# Fitting a minibinder to an AraC/XylS-type domain

The surface this binder covers is mostly helical, with charged side chains running alongside hydrophobic and aromatic ones. It belongs to an HTH AraC/XylS-type domain-containing protein from Hyphomicrobiales, and the binder is a 72-residue, three-helix miniprotein. All structures and effects described here are computed predictions, judged at the interface rather than measured.

Target sequence: MGANERRVERLAGLIHQHFRTRQPAGFYARQLGISPTHLNRIVREVTGFSTHELIARKRVEEAKRALVFTTATVQEIGFGLGFADPAYFSRFFLQRTGMTPRAYRSAETAKLAQFAPNG

Starting binder: MPLTPEEKEWRERKKKLKKLKKEIEKVIKKFNPKVQEYIKEWMKGGVGTPEEAEEFIEFLKAQKKKLKRLAQ

This is the structural model for those sequences.
């Protein structure tokens, strides 16, 4: 694995640590000791996405996990992901996934119920 | 030949992730195979770092009641 791939893996860890506080890409560049321009270049080279897009993708995945595997309300999930406004969280999730948080939860829960075995 | 500190860290992180993914598989083994398969498929998109794996293990342990119902 090349040096840029290791830097992107370190970035992923930092994003996990900080995604709830809505840090800009410049914050992550400072943590890695490189310029924002350099960070954006290596992230695009390795992943095909901007740093901002990686952060957004992380939030979507964490929202999906909470919706499927917890009983937390949509509002509680939004607050836990760092959204101050639950309506904005719902629109963000809809834009990213094509489904509202509630609809996503219902569909995935119904999928799991169909896997309930006779034995 | 000695590894740089950065290369050592990366290797340790990869080893840790592998161990944690095995731990996740152990945690889910008590559920029916269809639920295990669903969780494994979800992991492909949602668990790519040791930090994510650690959080997911704690999550699964905390949500045992809901997952047990689905395992029925």
């Amino acid at each position: 694995m090349g040096a840029n791939e290791r830097r992107v893996e370190r970035l992923a860890g930092l994003i996990h640590q900080h995604f709830r506080t809505r840090q800009p890409a410049g914050f992550y560049a400072r943590q890695l000791g490189i310029s924002p321009t350099h960070l954006n270049r290596i992230v695009r080279e390795v992943t095909g996405f901007s740093t901002h897009e990686l952060i957004a993708r992380k939030r979507v995945e964490e929202a999906k996990r909470a919706l499927v595997f917890t009983t937390a309300t949509v509002q509680e999930i939004g607050f836990g992901l760092g959204f101050a406004d639950p309506a904005y969280f719902s629109r963000f999730f809809l834009q990213r996934t094509g489904m509202t948080p509630r609809a996503y939860r219902s569909a995935e829960t119904a999928k799991l119920a169909q896997f309930a075995p006779n034995g | 030949m000695p590894l740089t500190p950065e290369e050592k860290e990366w290797r340790e992180r990869k080893k840790k992730l592998k161990k944690l993914k095995k731990e996740i598989e152990k945690v889910i083994k008590k559920f029916n195979p269809k639920v295990q398969e669903y969780i494994k498929e979800w992991m492909k998109g949602g668990v790519g770092t040791p930090e994510e794996a650690e959080e997911f293990i704690e999550f699964l342990k905390a949500q045992k009641k809901k997952l047990k119902r689905l395992a029925q």

Each mutant is made from, and compared with, the best design so far, called the parent sequence. At the outset, the model cannot place the binder on the target with confidence.

## Helix 3 beside the target's His16

The first mutant changes Glu55 to Asn and is about as likely to bind as its parent, by the model. Swapping the acid for a shorter, neutral amide leaves the binder's position uncertain, so Glu55 stays.

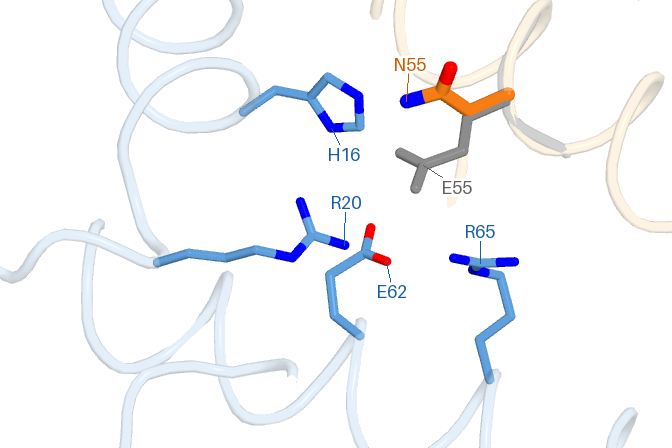
Glu55 to Asn, with the old side chain in gray, the new one in orange, and the target's His16, Arg20, Glu62 and Arg65 in blue. These views use one predicted model apiece and draw its polar contacts as dashes; the text follows the consensus of the predictions, so the two can differ.

Changing Glu55 to Ser makes binding far more likely in the model. The binder now settles into a defined pose, with Ser55 resting against the target's His16 and hydrogen-bonding to it. Since Asn also removes the charge, serine's small size may be what matters. This becomes the parent sequence.

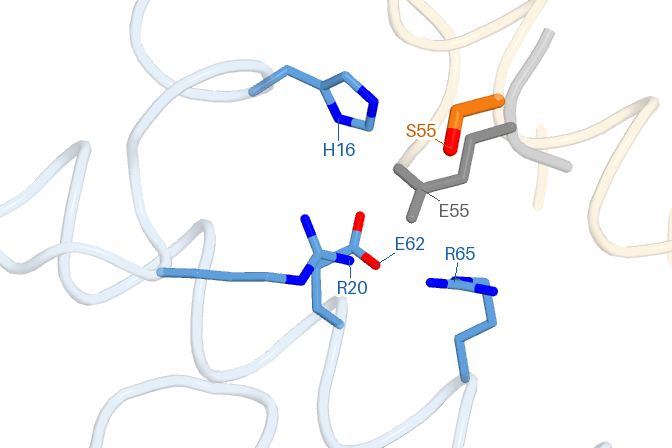
Glu55 to Ser, near the target's His16, Arg20, Glu62 and Arg65.

## Helices 2 and 3 around the target's Arg65 and Phe69

The next mutant combines Trp10 to Arg, Glu25 to Lys, Trp42 to Lys and Ala71 to Asn, and is predicted to be much less likely to bind. It has no reliable pose. In the parent, Trp10 lies against the target's Met1 and Arg6, and Trp42 against its Lys64, Arg65 and Phe69. Putting positive charges beside these basic residues could be costly, though no single mutation can be blamed.

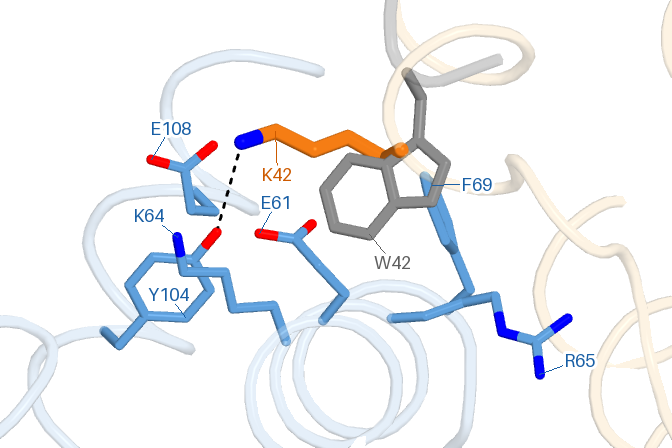
Trp42 to Lys, with the target's Lys64, Arg65, Phe69 and Glu108.

Tyr38 to Arg, together with Gln63 to Val, raises the modelled likelihood of binding. Arg38 gives up tyrosine's packing on the target's Val68, Phe69, Lys111, Leu112 and Phe115, and turns its hydrogen bond with Glu108 into a salt bridge. Val63 packs against the target's Phe69, which glutamine only grazed, and a nonpolar side chain plausibly suits that ring. Both mutations carry forward, although Ser55 loses its hydrogen bond.

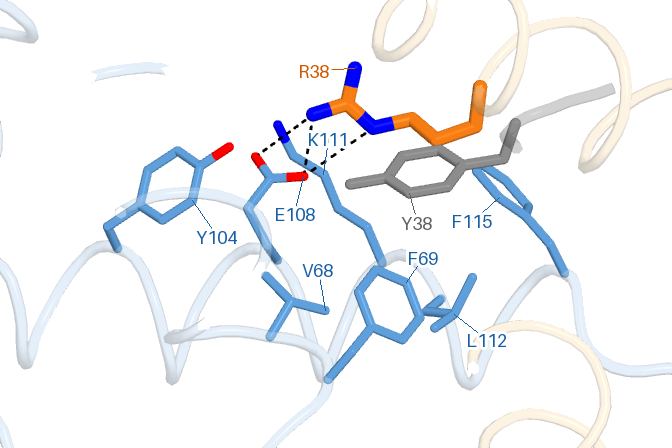
Tyr38 to Arg, among the target's Val68, Phe69, Glu108, Lys111, Leu112 and Phe115.

With Glu9 to Arg, Lys34 to Arg, Glu51 to Met and Val63 to Phe, the model finds binding far less likely. It can no longer position the binder confidently. The parent's Glu9 forms a salt bridge with the target's Arg10, so reversing that charge is one suspect. However, the other mutations also alter contacts, with the target's Phe115, Gln17 and Phe69 respectively.

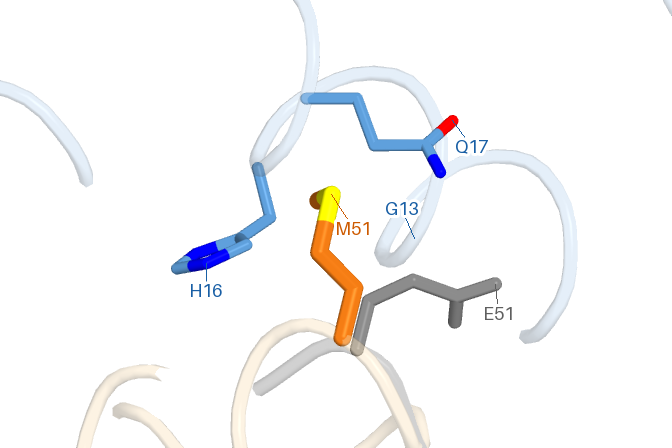
Glu51 to Met, overlaid on the parent's pose beside the target's Gly13, His16 and Gln17.

Ser55 to Ala and Phe56 to Tyr give a mutant that is more likely to bind, by the model, and it becomes the parent sequence. Their own contacts do little to explain this: position 55 still brushes the target's His16, and the ring at 56 still lies on its Arg65. The gain may come through the binder's Trp42, which now packs on the target's Val68 and Glu108 and hydrogen-bonds to Tyr104.

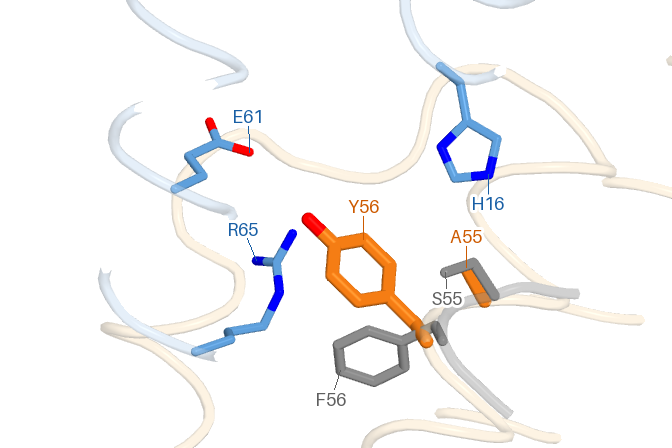
Phe56 to Tyr and Ser55 to Ala, with the target's His16, Glu61 and Arg65.

Mutating Trp42 to Gln and Tyr56 to Met sharply lowers the predicted chance of binding. Gln42 keeps the hydrogen bonds to the target's Arg65 and Tyr104 but loses tryptophan's packing on Arg65, Val68, Phe69, Glu108 and Leu112. Met56 hardly reaches Arg65. Flat rings can lie along an arginine side chain, and removing both probably leaves this one poorly covered.

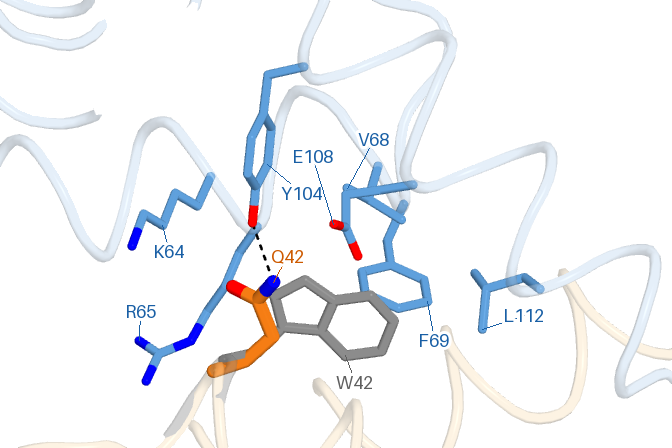
Trp42 to Gln, with the target's Arg65, Val68, Phe69, Tyr104 and Glu108.

A mutant carrying Glu6 to Asp, Ala55 to Arg, Ala62 to Leu and Leu70 to Gln is much less likely to bind in the model. Arg55 gains a salt bridge with the target's Glu62 but sits close to its Arg20, Lys58 and Arg65, which probably repel it. The shorter Asp6 keeps a salt bridge to the target's Arg10 while losing Arg6. Gln70 loses contact with the target's Ala113, and Leu62 only skims Phe69, as alanine did. The cost may be shared.

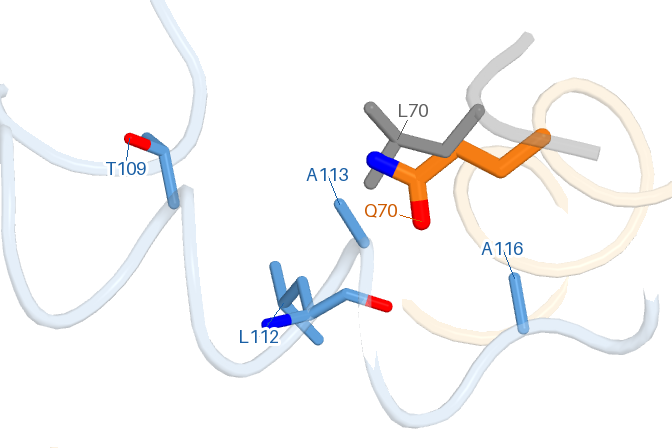
Leu70 to Gln, beside the target's Thr109, Leu112, Ala113 and Ala116.

Next come Phe59 to Tyr and Val63 to Phe, which the model rates as more likely to bind. The pose shifts. Phe59 touched the target's Arg65 and Phe69; Tyr59 extends that packing to Glu62, Ala66 and Thr70, and hydrogen-bonds to Glu62. The larger Phe63 reaches the target's Leu112 as well as Phe69, with which it forms a backbone hydrogen bond. Its earlier appearance in an unfavorable mutant therefore did not rule it out. Both mutations are kept, though the binder's Arg38 loses its salt bridge.

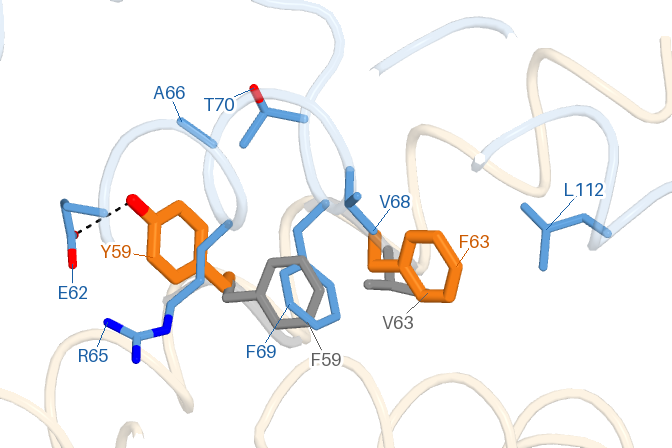
Phe59 to Tyr and Val63 to Phe, with the old binder overlaid on the new pose, near the target's Glu62, Arg65, Phe69 and Leu112.

## The flanks of the interface

Trp10 to Tyr, Lys34 to Leu, Arg38 to Tyr and Tyr56 to Phe together make binding more likely, by the model. In the shifted pose, Arg38 sat near the target's like-charged Lys111. Tyrosine removes that pairing, packs on the target's Val68, Leu112 and Phe115, and hydrogen-bonds to Glu108, which suggests that the preferred residue here depends on the pose.

Leu34 takes over lysine's contact with the target's Phe115. Tyr10 stays on the target's Met1 and Arg6, trading a hydrogen bond to Glu9 for packing. Phe56 loses a hydrogen bond to the target's Arg65 but still lies against it and Phe69. All four mutations enter the parent sequence.

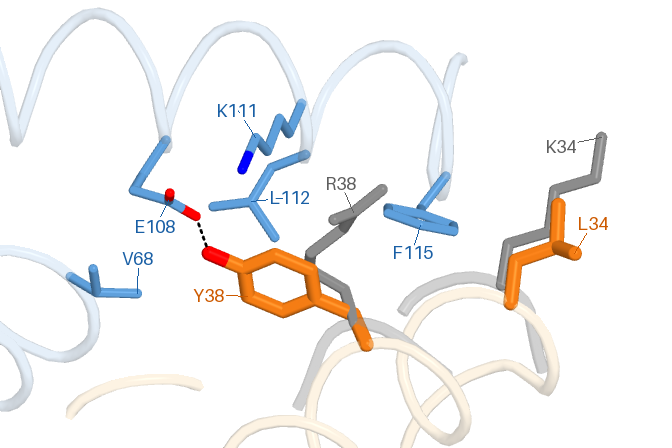
Arg38 to Tyr and Lys34 to Leu, with the target's Val68, Glu108, Lys111, Leu112 and Phe115.

The model considers a mutant with Glu52 to Lys and Leu60 to Val far less likely to bind. No dependable pose remains. The parent's Glu52 packs on the target's His16 and forms a salt bridge with its Lys58, whereas Leu60 makes only glancing contact with Phe69. Charge reversal is the likelier cause, although valine is also less favorable in a helix.

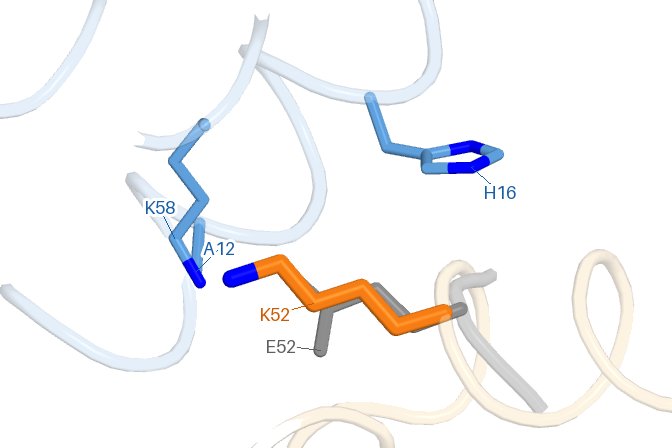
Glu52 to Lys, overlaid on the parent's pose near the target's Ala12, His16 and Lys58.

## Helix 3 along the target's Phe69 and Leu112

When Tyr59 goes to Phe and Phe63 to Leu, the predicted likelihood of binding falls steeply. Without its hydroxyl, residue 59 loses the hydrogen bond to the target's Glu62 and packs only on Phe69. Leu63 still touches the target's Phe69 and Leu112 but lacks the backbone hydrogen bond. The two original rings may work together to seat the helix.

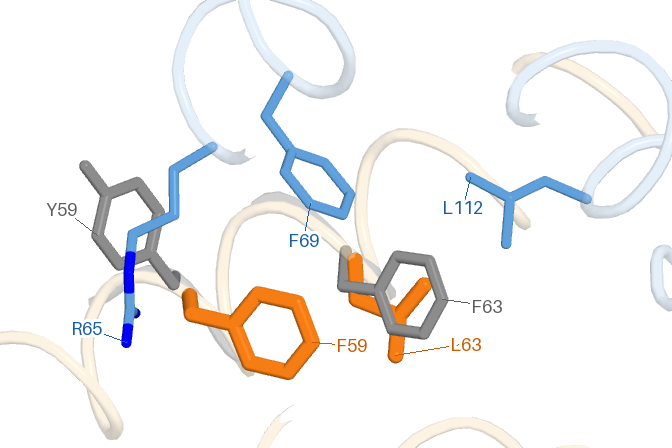
Tyr59 to Phe and Phe63 to Leu, with the old binder overlaid on the new pose, beside the target's Arg65, Phe69 and Leu112.

Phe56 to Met paired with Phe63 to Ile is much less likely to bind, according to the model. Met56 makes no lasting contact where phenylalanine covered the target's Arg65 and Phe69. Ile63 keeps the packing on Phe69 but loses Leu112 and the backbone hydrogen bond. Hydrophobicity alone seems insufficient for this pair of positions.

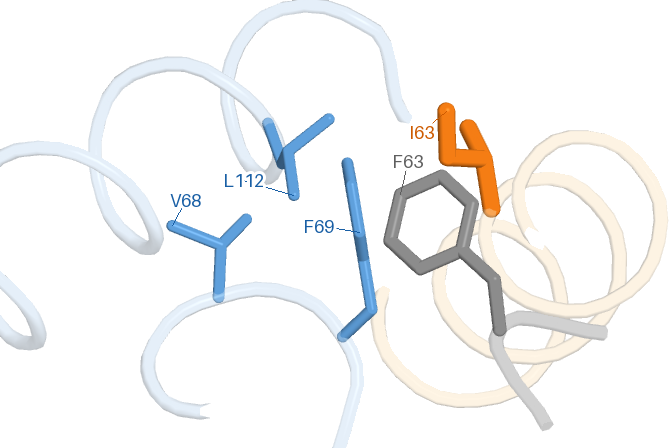
Phe63 to Ile, with the target's Val68, Phe69 and Leu112.

For Leu60 to Phe with Leu67 to Ala, the computed chance of binding drops a long way. The leucines only brush the target's Phe69 and Leu112, and their replacements make no steady contact, which hardly accounts for so large an effect. The cause may be indirect, since the binder's Lys66 loses its packing and hydrogen bond with the target's Thr70.

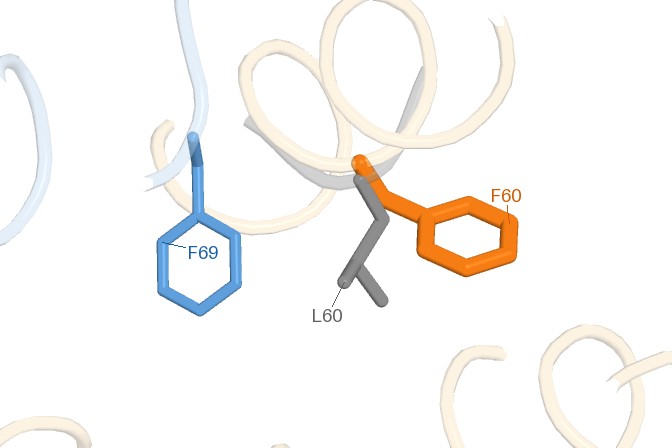
Leu60 to Phe, near the target's Phe69.

## The binder's tail and helix 2

Lys64 to Glu and Ala71 to Asn leave the modelled likelihood of binding essentially unchanged. Neither side chain at 64 holds a contact with the target, and position 71 merely grazes the target's C-terminal residues either way. Such peripheral positions appear tolerant, and the parent sequence stays.

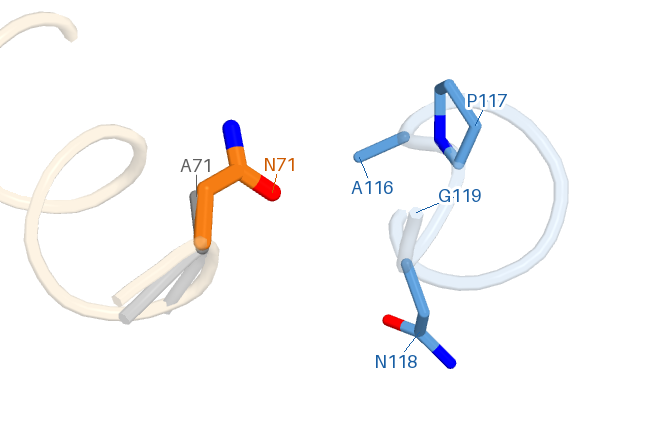
Ala71 to Asn, beside the target's Ala116, Pro117, Asn118 and Gly119.

A mutant with Leu34 to Lys and Trp42 to Arg is about as likely to bind as the parent, by the model. Lys34 packs on the target's Phe115 just as leucine does. Arg42 keeps only Phe69 from tryptophan's broad footprint and approaches the target's like-charged Lys111. However, it gains a salt bridge with Glu108 and a backbone hydrogen bond to Arg65, which may compensate. Neither mutation is carried forward.

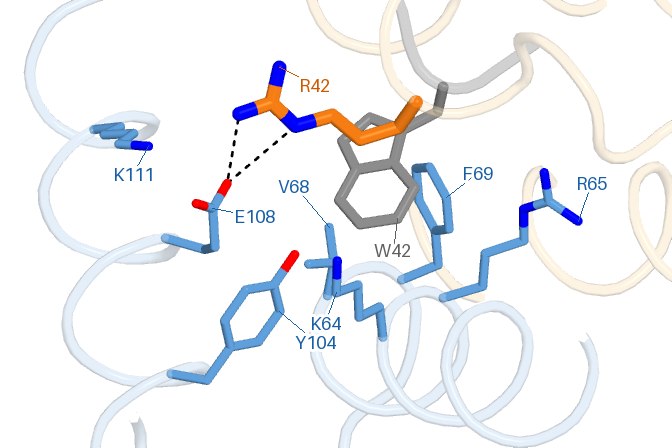
Trp42 to Arg, with the target's Arg65, Phe69, Tyr104, Glu108 and Lys111.

## What this target wants

The best design is the mutant that introduced Tyr10 and Leu34 while restoring Tyr38 and Phe56. It also differs from the start at Ala55, Tyr59 and Phe63. By the model, it is far more likely to bind than the starting design, and its interface is predicted with confidence.

Final binder: MPLTPEEKEYRERKKKLKKLKKEIEKVIKKFNPLVQEYIKEWMKGGVGTPEEAEAFIEYLKAFKKKLKRLAQ

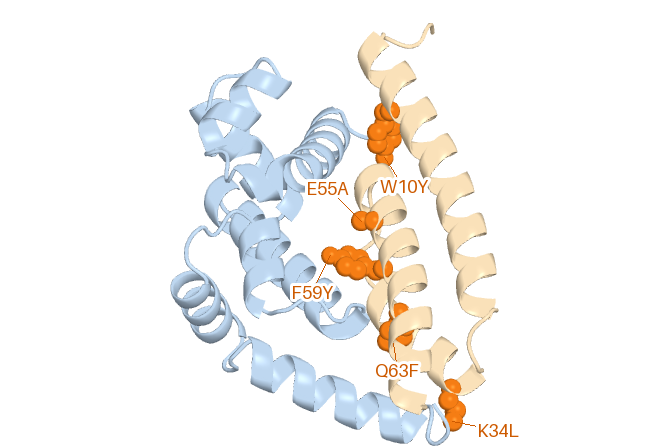
The final complex, with the target in pale blue, the binder in pale orange, and side chains that differ from the start as orange spheres.

The predictions favor aromatic rings around the target's Arg65, Phe69 and Leu112. On helix 3, that means Phe or Tyr at 56, Phe at 63, and Tyr at 59, whose hydroxyl can reach the target's Glu62. On helix 2, Tyr38 and Trp42 cover the neighboring surface, although Arg42 is tolerated alongside Lys34.

Beside the target's His16, the predictions favor a small Ser or Ala at binder position 55. The binder's Glu6, Glu7, Glu9 and Glu52 supply acidic partners for the target's Arg7, Arg6, Arg10 and Lys58 respectively.

The changes to avoid, each seen only in combination with others, are positive charges at binder positions 9, 52 or 55, aliphatic replacements for the rings at 56 and 63, and disturbing Leu60 and Leu67. Positions 64 and 71 appear to leave more room for variation.